# Supplementary Note: Single and Grouped Changes in a Helical Minibinder Against a Bacterial Peptidase

A phenylalanine standing out from a helix, its aromatic ring open to a partner, is the most distinctive feature of the site examined here. It belongs to a peptidase from a bacterial candidate phylum, and the binder is a 93-residue helical minibinder. Every structure and every binding effect described here was computed, not measured.

Target sequence: MTKFVLHGGATRRFELEGNRGFFKEILTGLPQKVRVLLIYYARPETDFFELLQDDTNNFRSTSPDKDIELEIASEDQDTFRKQIENADVIYVRGGDTKKLLAKINQTPDFADLIKGKVYAGSSAGMYLLCKHYYSNDRKQFEQGLGILPIKGLAHWDQSKHDILDQLKNIGEDLPIYKLSEGQFIVLES

Starting binder sequence: MEDEDFEAEEEFIERLLAFLRRMFGLDDEEVSKVRRIIREIFREVRAFPEEYRDDEDFTPLLVRLVAEHGVDPRNGKRIVKLMARAVKRWLRR

A model of the two together, with the target as the first chain:
Amino acid sequence: MTKFVLHGGATRRFELEGNRGFFKEILTGLPQKVRVLLIYYARPETDFFELLQDDTNNFRSTSPDKDIELEIASEDQDTFRKQIENADVIYVRGGDTKKLLAKINQTPDFADLIKGKVYAGSSAGMYLLCKHYYSNDRKQFEQGLGILPIKGLAHWDQSKHDILDQLKNIGEDLPIYKLSEGQFIVLES
Amino acid sequence: MEDEDFEAEEEFIERLLAFLRRMFGLDDEEVSKVRRIIREIFREVRAFPEEYRDDEDFTPLLVRLVAEHGVDPRNGKRIVKLMARAVKRWLRR
């Protein structure tokens, strides 16, 4: 059983209430010692220090009684595999979804490696799992890995109803998850 | 107040060093060199605040300091970019 905690974007913006719920859900049911693998492949390397500070603060402030270890996913494929195997939580930050897809595709057993873990993904991190999603940056419909039989639309607001209607008609008739910034859902498979 | 500012700055410097050490596999000598470079940046900004407060790119200063302290050139450019980004964001907080 793999738990998926999927988030609509902006994990550090907007009311902390929604985002506190997101981090709490990720950690729910996990033991005293938790290993978090931070996948930042969607972001430029120059962001990593700030991302690490924010994520460390958010995870540790959410469960100050837990011993939370965080590490950034390696560019080296063999090291990355070992990091996934050792992790309890796989946390994927948003950014450039195509860059994220290209990097994850270098690890073709990624879907098998995450089985039994908590996968948390925001924006591009949700899109990675989708069959179909909409890229706000490229203004086009694209395909994720299809690990989940779903369609995704992050950064949702009411101005995107036309996009939602188009997404309904792309490919198979699959569940669509439209998530506002700060909103999250939980799926299991 | 002034002690709190130094304590916060030193805490930031140590967190940045820990990140760089892990990311680049730096040994103790390299960490010492990078620590000195970060401290020089903060000293420069204090001494010449108008030159560095308005989103000036710190990259030329960092490149000069890396060359002066002899940090491994394979990693030097990446380290310079990461430090420049982190220091600029700290100064805008």

That phenylalanine is the target's Phe49. Around it lay the target's Phe48, Leu52 and Ile72, which are greasy, and Glu45, Asp47, Glu50 and Glu75, which are acidic. The binder met this surface with two helices. From its first helix, Phe12, Arg15, Leu16 and Phe19 reached Phe49, while Met23 lay against Glu45 and Phe48. From its fourth, Arg78, Arg85 and Arg89 paired with acids, and Leu82 and Ala86 filled in between. Each design below altered the running best, and replaced it only if predicted to bind better.

## 1. Ala86 to Leu

The first design changed Ala86, a small residue on the binder's fourth helix that rested against the target's Phe49. The Ala86 to Leu variant was thought to leave this binder far less able to bind the target, so the starting design remained the running best. The model no longer placed the binder with confidence. Leucine is bulkier than alanine, and there was perhaps too little room for it beside Phe49.

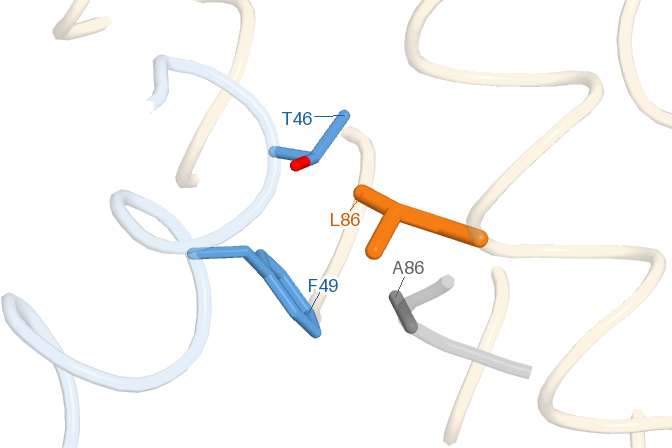
Ala86 to Leu, with the old side chain in gray, the new one in orange, and the target's Thr46 and Phe49 in blue. In every panel, a dashed line is a polar contact in that particular model; the text goes by what most predictions agree on, which may be fewer bonds.

## 2. Arg78 to Lys

Arg78, on the fourth helix, formed a salt bridge with the target's Glu45. The change to lysine kept the positive charge. Summary line: Arg78 to Lys and binding to the target. Predicted direction: downward, and steeply. The running best stood. Lys78 still paired with Glu45, and the binder's Lys81 and Arg89 even gained contacts, with the target's Thr46 and Asp54. The contacts therefore do not explain the drop.

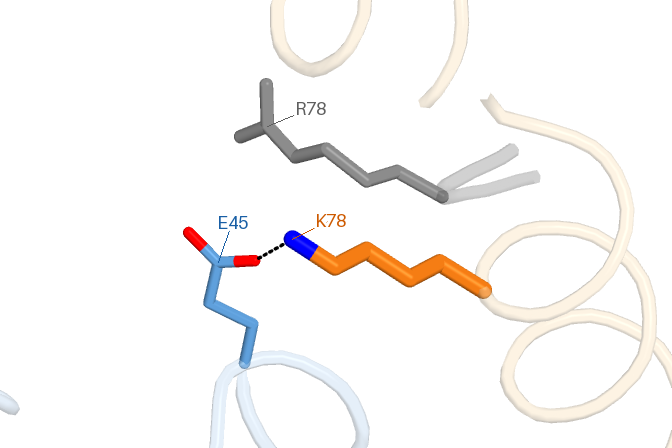
Arg78 to Lys, shown with the target's Glu45.

## 3. Phe19 to Tyr

Phe19, on the first helix, sat among the target's Phe48, Phe49 and Ile72. Tyrosine keeps the ring and adds a hydroxyl. In silico, Phe19 to Tyr was expected to lower affinity for the target sharply, and the running best was kept. No reliable placement came out of the modelling, so there were no new contacts to read. A likely reason is that the polar hydroxyl suited these greasy surroundings poorly.

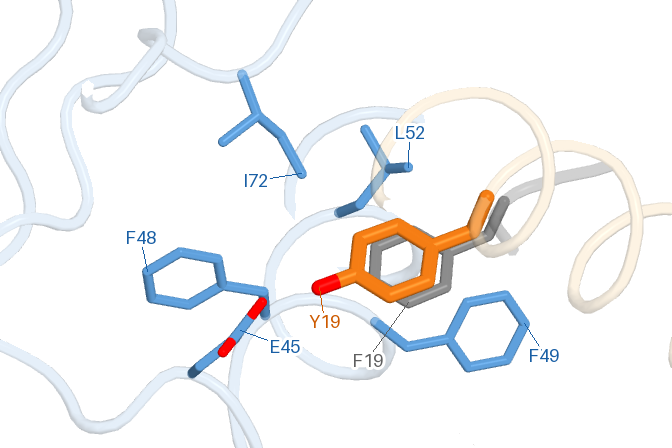
Phe19 to Tyr, shown with the target's Glu45, Phe48, Phe49, Leu52 and Ile72.

## 4. Leu16 to Phe

Leu16, on the first helix, lay against the target's Phe49, and this design put an aromatic ring in its place. Mutant: Leu16 to Phe; predicted classification: affinity-enhancing. It became the new running best. Phe16 still met Phe49, although the binder's Ala86 lost its own contact there. The gain may reflect the larger, aromatic surface offered to the target's ring.

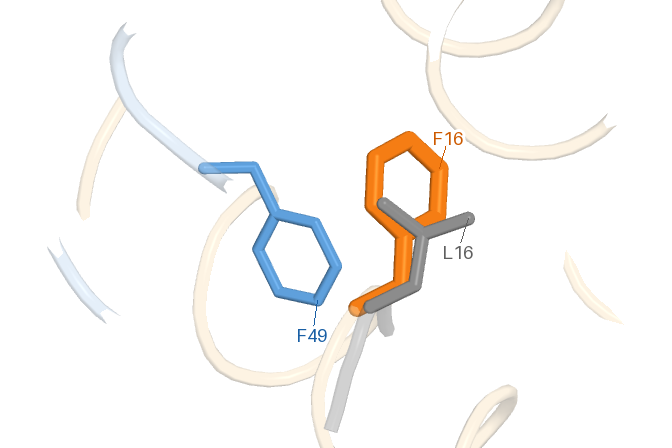
Leu16 to Phe, shown with the target's Phe49.

## 5. Phe19 to Leu

With Phe16 in place, Phe19 was changed again, this time to a residue that is greasy but has no ring. It still touched the target's Phe48, Phe49 and Ile72. As a variant of the running best, Phe19 to Leu was predicted to be a much weaker binder of the target, and it was not carried forward. The modelled position was again unreliable. Leucine is smaller and not aromatic, so it probably covered this patch less well.

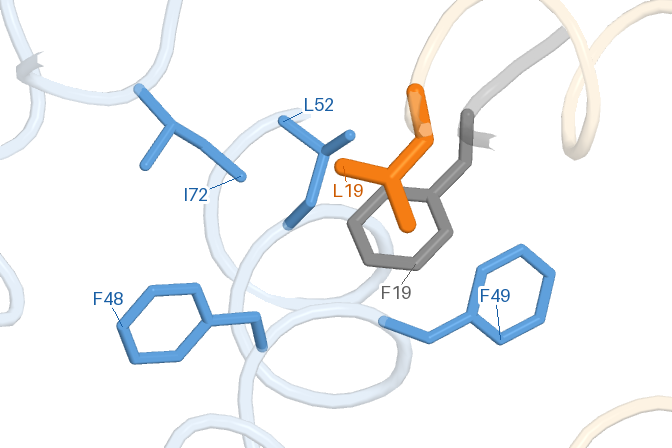
Phe19 to Leu, shown with the target's Phe48, Phe49, Leu52 and Ile72.

## 6. Arg15 to His

Arg15, on the first helix, lay along the target's Phe49 and hydrogen-bonded to Gln53. Entry type: variant. Change: Arg15 to His. Predicted verdict: neutral for binding. The running best stayed as it was. His15 kept the contact with Phe49 but lost the hydrogen bond, while the binder's Phe19 picked up the target's Leu52. Contact with Phe49 may thus have mattered more here than the bond to Gln53.

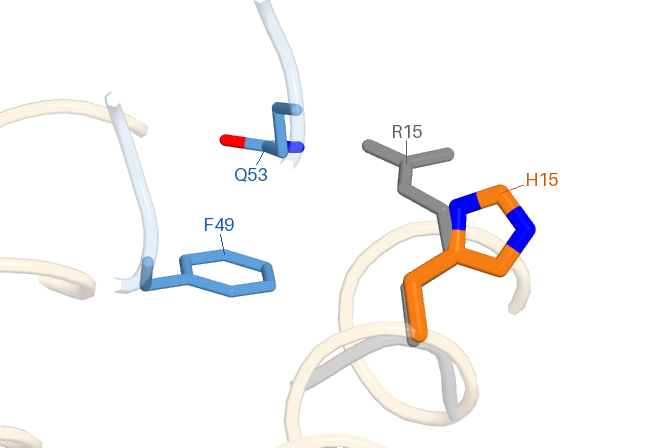
Arg15 to His, shown with the target's Phe49 and Gln53.

## 7. Met23 to Arg

Met23, further along the first helix, rested on the target's Glu45 and Phe48. The change gave this position a long, positively charged side chain. The Met23 to Arg variant was predicted to leave this binder better able to bind the target, and it became the running best. Arg23 kept both contacts and added salt bridges to Glu45 and Glu75. Positive charge facing two acids is the probable reason.

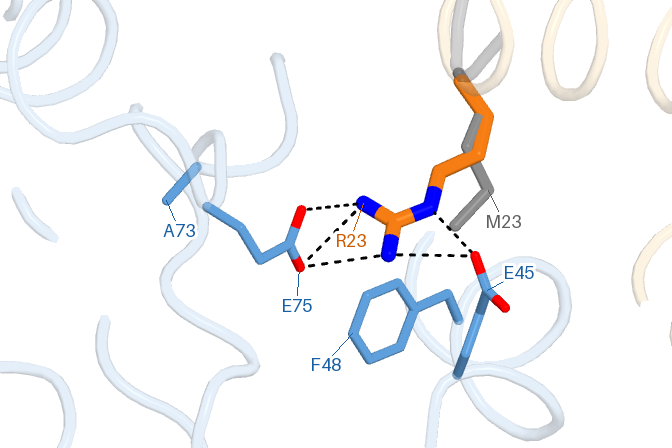
Met23 to Arg, shown with the target's Glu45, Phe48, Ala73 and Glu75.

## 8. Arg15 to Tyr, Phe16 to Trp, Phe19 to Met, Lys81 to Ser

Three of these four changes fell on the first helix, where Arg15, Phe16 and Phe19 all met the target's Phe49. The fourth replaced Lys81, which only grazed Thr46. Summary line: the four changes together and binding to the target. Predicted direction: downward, by a wide margin. The running best was retained. The model gave no trustworthy arrangement. Three residues around Phe49 changed at once, so the loss cannot be pinned on any one of them.

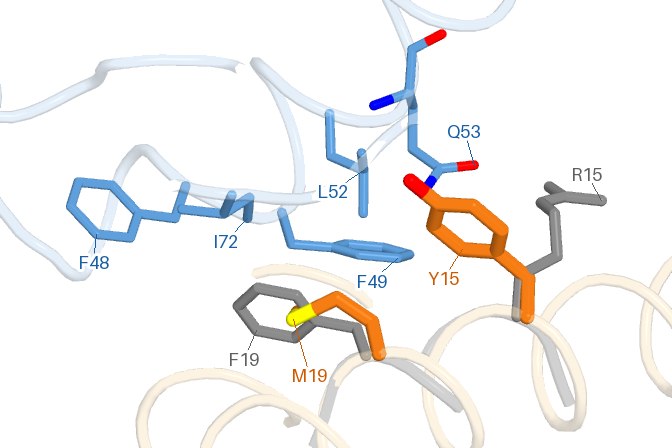
Arg15 to Tyr and Phe19 to Met, laid onto the earlier design's pose, with the target's Phe48, Phe49, Leu52, Gln53 and Ile72.

## 9. Arg23 to Lys

Arg23 touched the target's Glu45 and Phe48 and bridged to both Glu45 and Glu75. Lysine has the same charge. In silico, Arg23 to Lys was expected to lower affinity for the target, and the running best did not change. Lys23 held on to Glu45 but lost Phe48 and Glu75, and the binder's Leu82 came away from Glu45. The lost contacts, including one of two salt bridges, plausibly account for the decline.

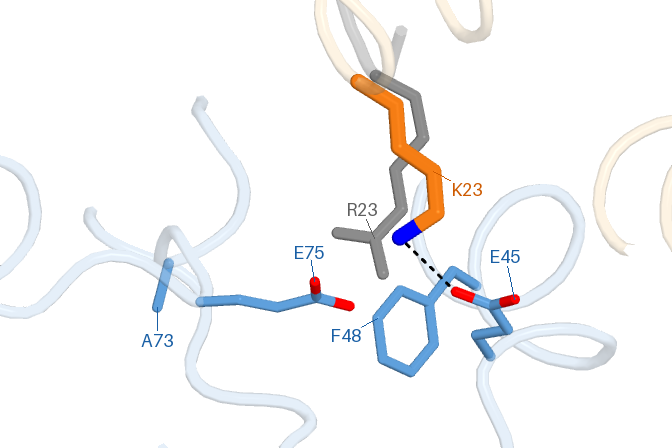
Arg23 to Lys, shown with the target's Glu45, Phe48, Ala73 and Glu75.

## 10. Phe16 to Tyr, Arg23 to Lys, Arg78 to Phe, Leu82 to Val

This design combined Arg23 to Lys with three further changes. Phe16 met the target's Phe49, Arg23 and Arg78 paired with its acids, and Leu82 lay against Glu45 and Thr46. Mutant: all four changes; predicted classification: strongly affinity-reducing. The running best held. No dependable pose emerged. Losing the positive charge of Arg78 opposite Glu45 may have contributed, but the shares of the four changes cannot be separated.

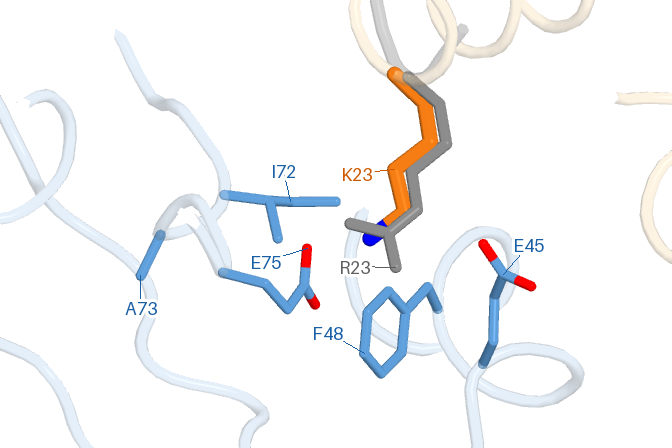
Arg23 to Lys, laid onto the earlier design's pose, with the target's Glu45, Phe48, Ile72, Ala73 and Glu75.

## 11. Phe12 to Leu, Arg15 to Gln, Phe16 to Tyr, Phe19 to Met

All four changes lay on the first helix, and all four original residues touched the target's Phe49. As a variant of the running best, this design was predicted to be a far weaker binder of the target, and it was set aside. Its modelled position was too uncertain to interpret. Two of the three phenylalanines gave way to residues without rings, which may have weakened the aromatic cluster around Phe49, though no single change can be blamed.

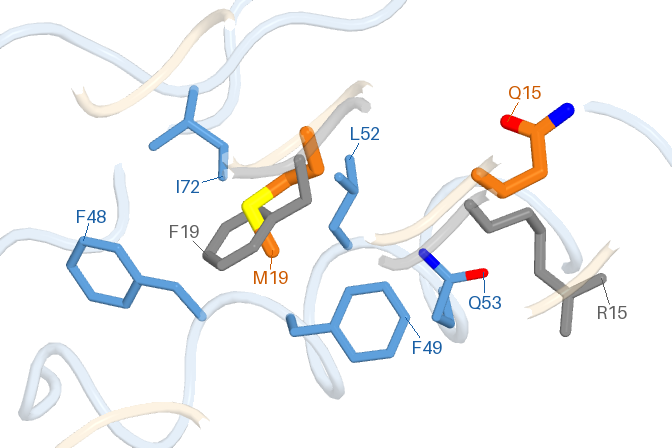
Phe19 to Met and Arg15 to Gln, laid onto the earlier design's pose, with the target's Phe48, Phe49, Leu52, Gln53 and Ile72.

## 12. Arg89 to Val

Arg89, near the end of the fourth helix, lay on the target's Glu50 and formed salt bridges with Glu50 and Asp54. Entry type: variant. Change: Arg89 to Val. Predicted verdict: neutral for binding. The running best was unchanged. Val89 still touched Glu50, but both salt bridges were gone. The charge at this position apparently added little.

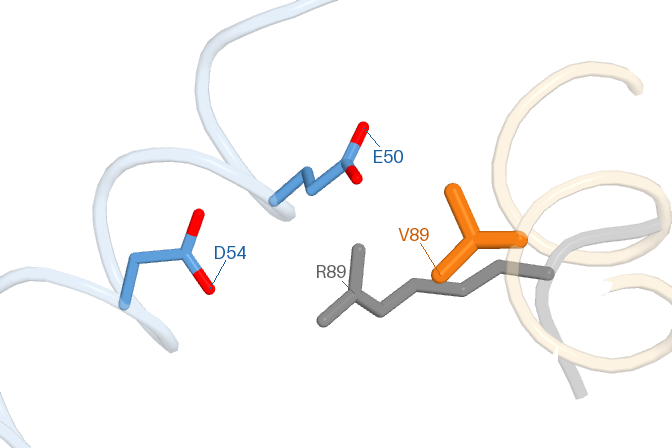
Arg89 to Val, shown with the target's Glu50 and Asp54.

## 13. Phe12 to Tyr, Arg15 to Tyr, Phe19 to Trp, Arg89 to Lys

Phe12, Arg15 and Phe19 all met the target's Phe49, and Arg89 paired with Glu50 and Asp54. The four changes together were predicted to leave this binder less able to bind the target, and the running best stayed in place. Yet Tyr12 and Tyr15 kept Phe49, and Trp19 reached Leu52 as well as its earlier partners. Lys89 lost both salt bridges and sat near the target's like-charged Arg12. The broad contacts left the decline largely unexplained.

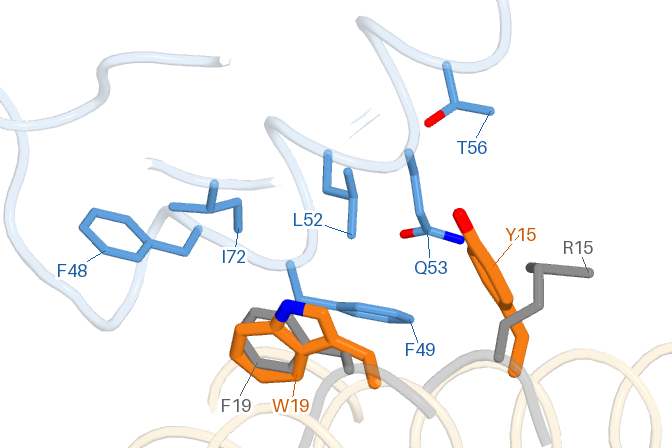
Phe19 to Trp and Arg15 to Tyr, shown with the target's Phe48, Phe49, Leu52, Gln53, Thr56 and Ile72.

## 14. Arg22 to Tyr, Glu30 to Asn, Leu82 to Val, Arg85 to His

Arg22, on the first helix, and Glu30, on the second, had no steady contact with the target. On the fourth, Leu82 touched Glu45 and Thr46, and Arg85 touched Thr46 and bridged to Asp47. Summary line: these four changes and binding to the target. Predicted direction: upward. This design became the running best. Tyr22 now met Leu52 and Ile72, and its side chain hydrogen-bonded to the backbone of Ile72. Val82 kept only Glu45, His85 only Thr46, and Asn30 touched nothing steadily. Tyr22 gained the most contacts, so it may have helped, but the changes were never tested apart.

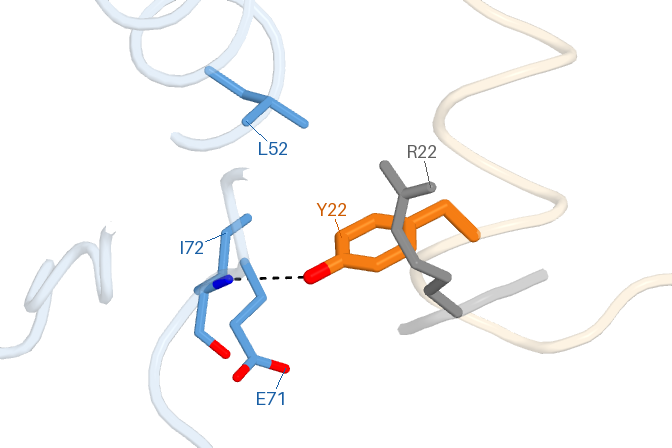
Arg22 to Tyr, shown with the target's Leu52, Glu71 and Ile72.

## 15. Arg15 to Asn

In the running best, Arg15 lay against the target's Phe49. Asparagine is shorter and uncharged. In silico, Arg15 to Asn was expected to lower affinity for the target severely, and the running best was kept. Asn15 turned up against Leu52 and Thr56, with a hydrogen bond to Thr56, and no longer met Phe49. The binder's Phe24 also lost Glu45. The new hydrogen bond probably did not make up for losing Phe49.

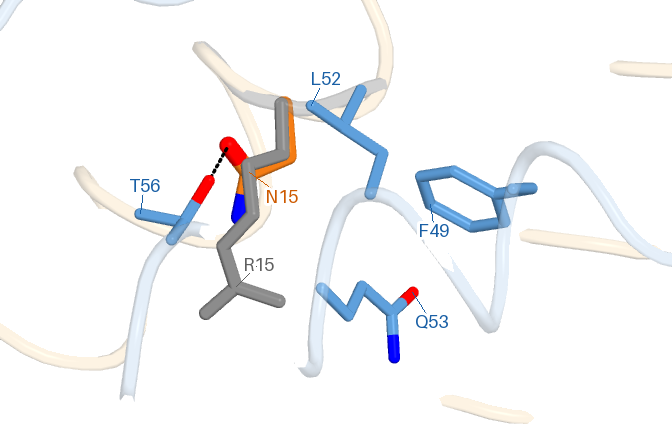
Arg15 to Asn, with the old binder laid onto the new pose and the target's Phe49, Leu52, Gln53 and Thr56.

## The best design overall

The design from section 14 was the best of all, and was predicted to bind far better than the starting one. It carried Phe16, Tyr22, Arg23, Asn30, Val82 and His85.

Final binder sequence: MEDEDFEAEEEFIERFLAFLRYRFGLDDENVSKVRRIIREIFREVRAFPEEYRDDEDFTPLLVRLVAEHGVDPRNGKRIVKVMAHAVKRWLRR

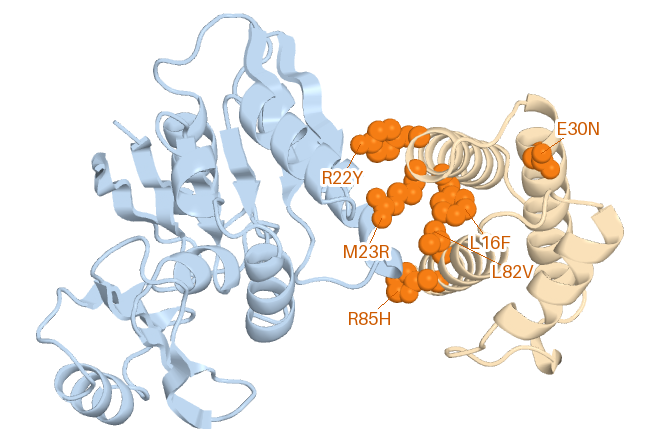
The whole final complex, with the target in pale blue, the binder in pale orange, and the side chains that differ from the start as orange spheres.

## What this target wants from a binder

The predictions favored an aromatic first helix set against the target's Phe49. Position 19 called for phenylalanine: tyrosine and leucine each failed there alone, and methionine and tryptophan appeared only in weaker groups. Phenylalanine also beat leucine at position 16. Phe12 was replaced only within losing groups, so keeping it is the cautious choice. Position 15 needed a side chain that stays on Phe49, as arginine and histidine did and asparagine did not.

Facing the target's acids, arginine was favored over lysine at positions 23 and 78, although at 78 the contacts did not show why. Charge was not equally useful everywhere, since valine served as well as arginine at position 89. Position 86 favored a small residue, and leucine there is best avoided. Tyrosine at position 22 is promising beside Leu52 and Ile72, but its benefit was never separated from that of its three companions.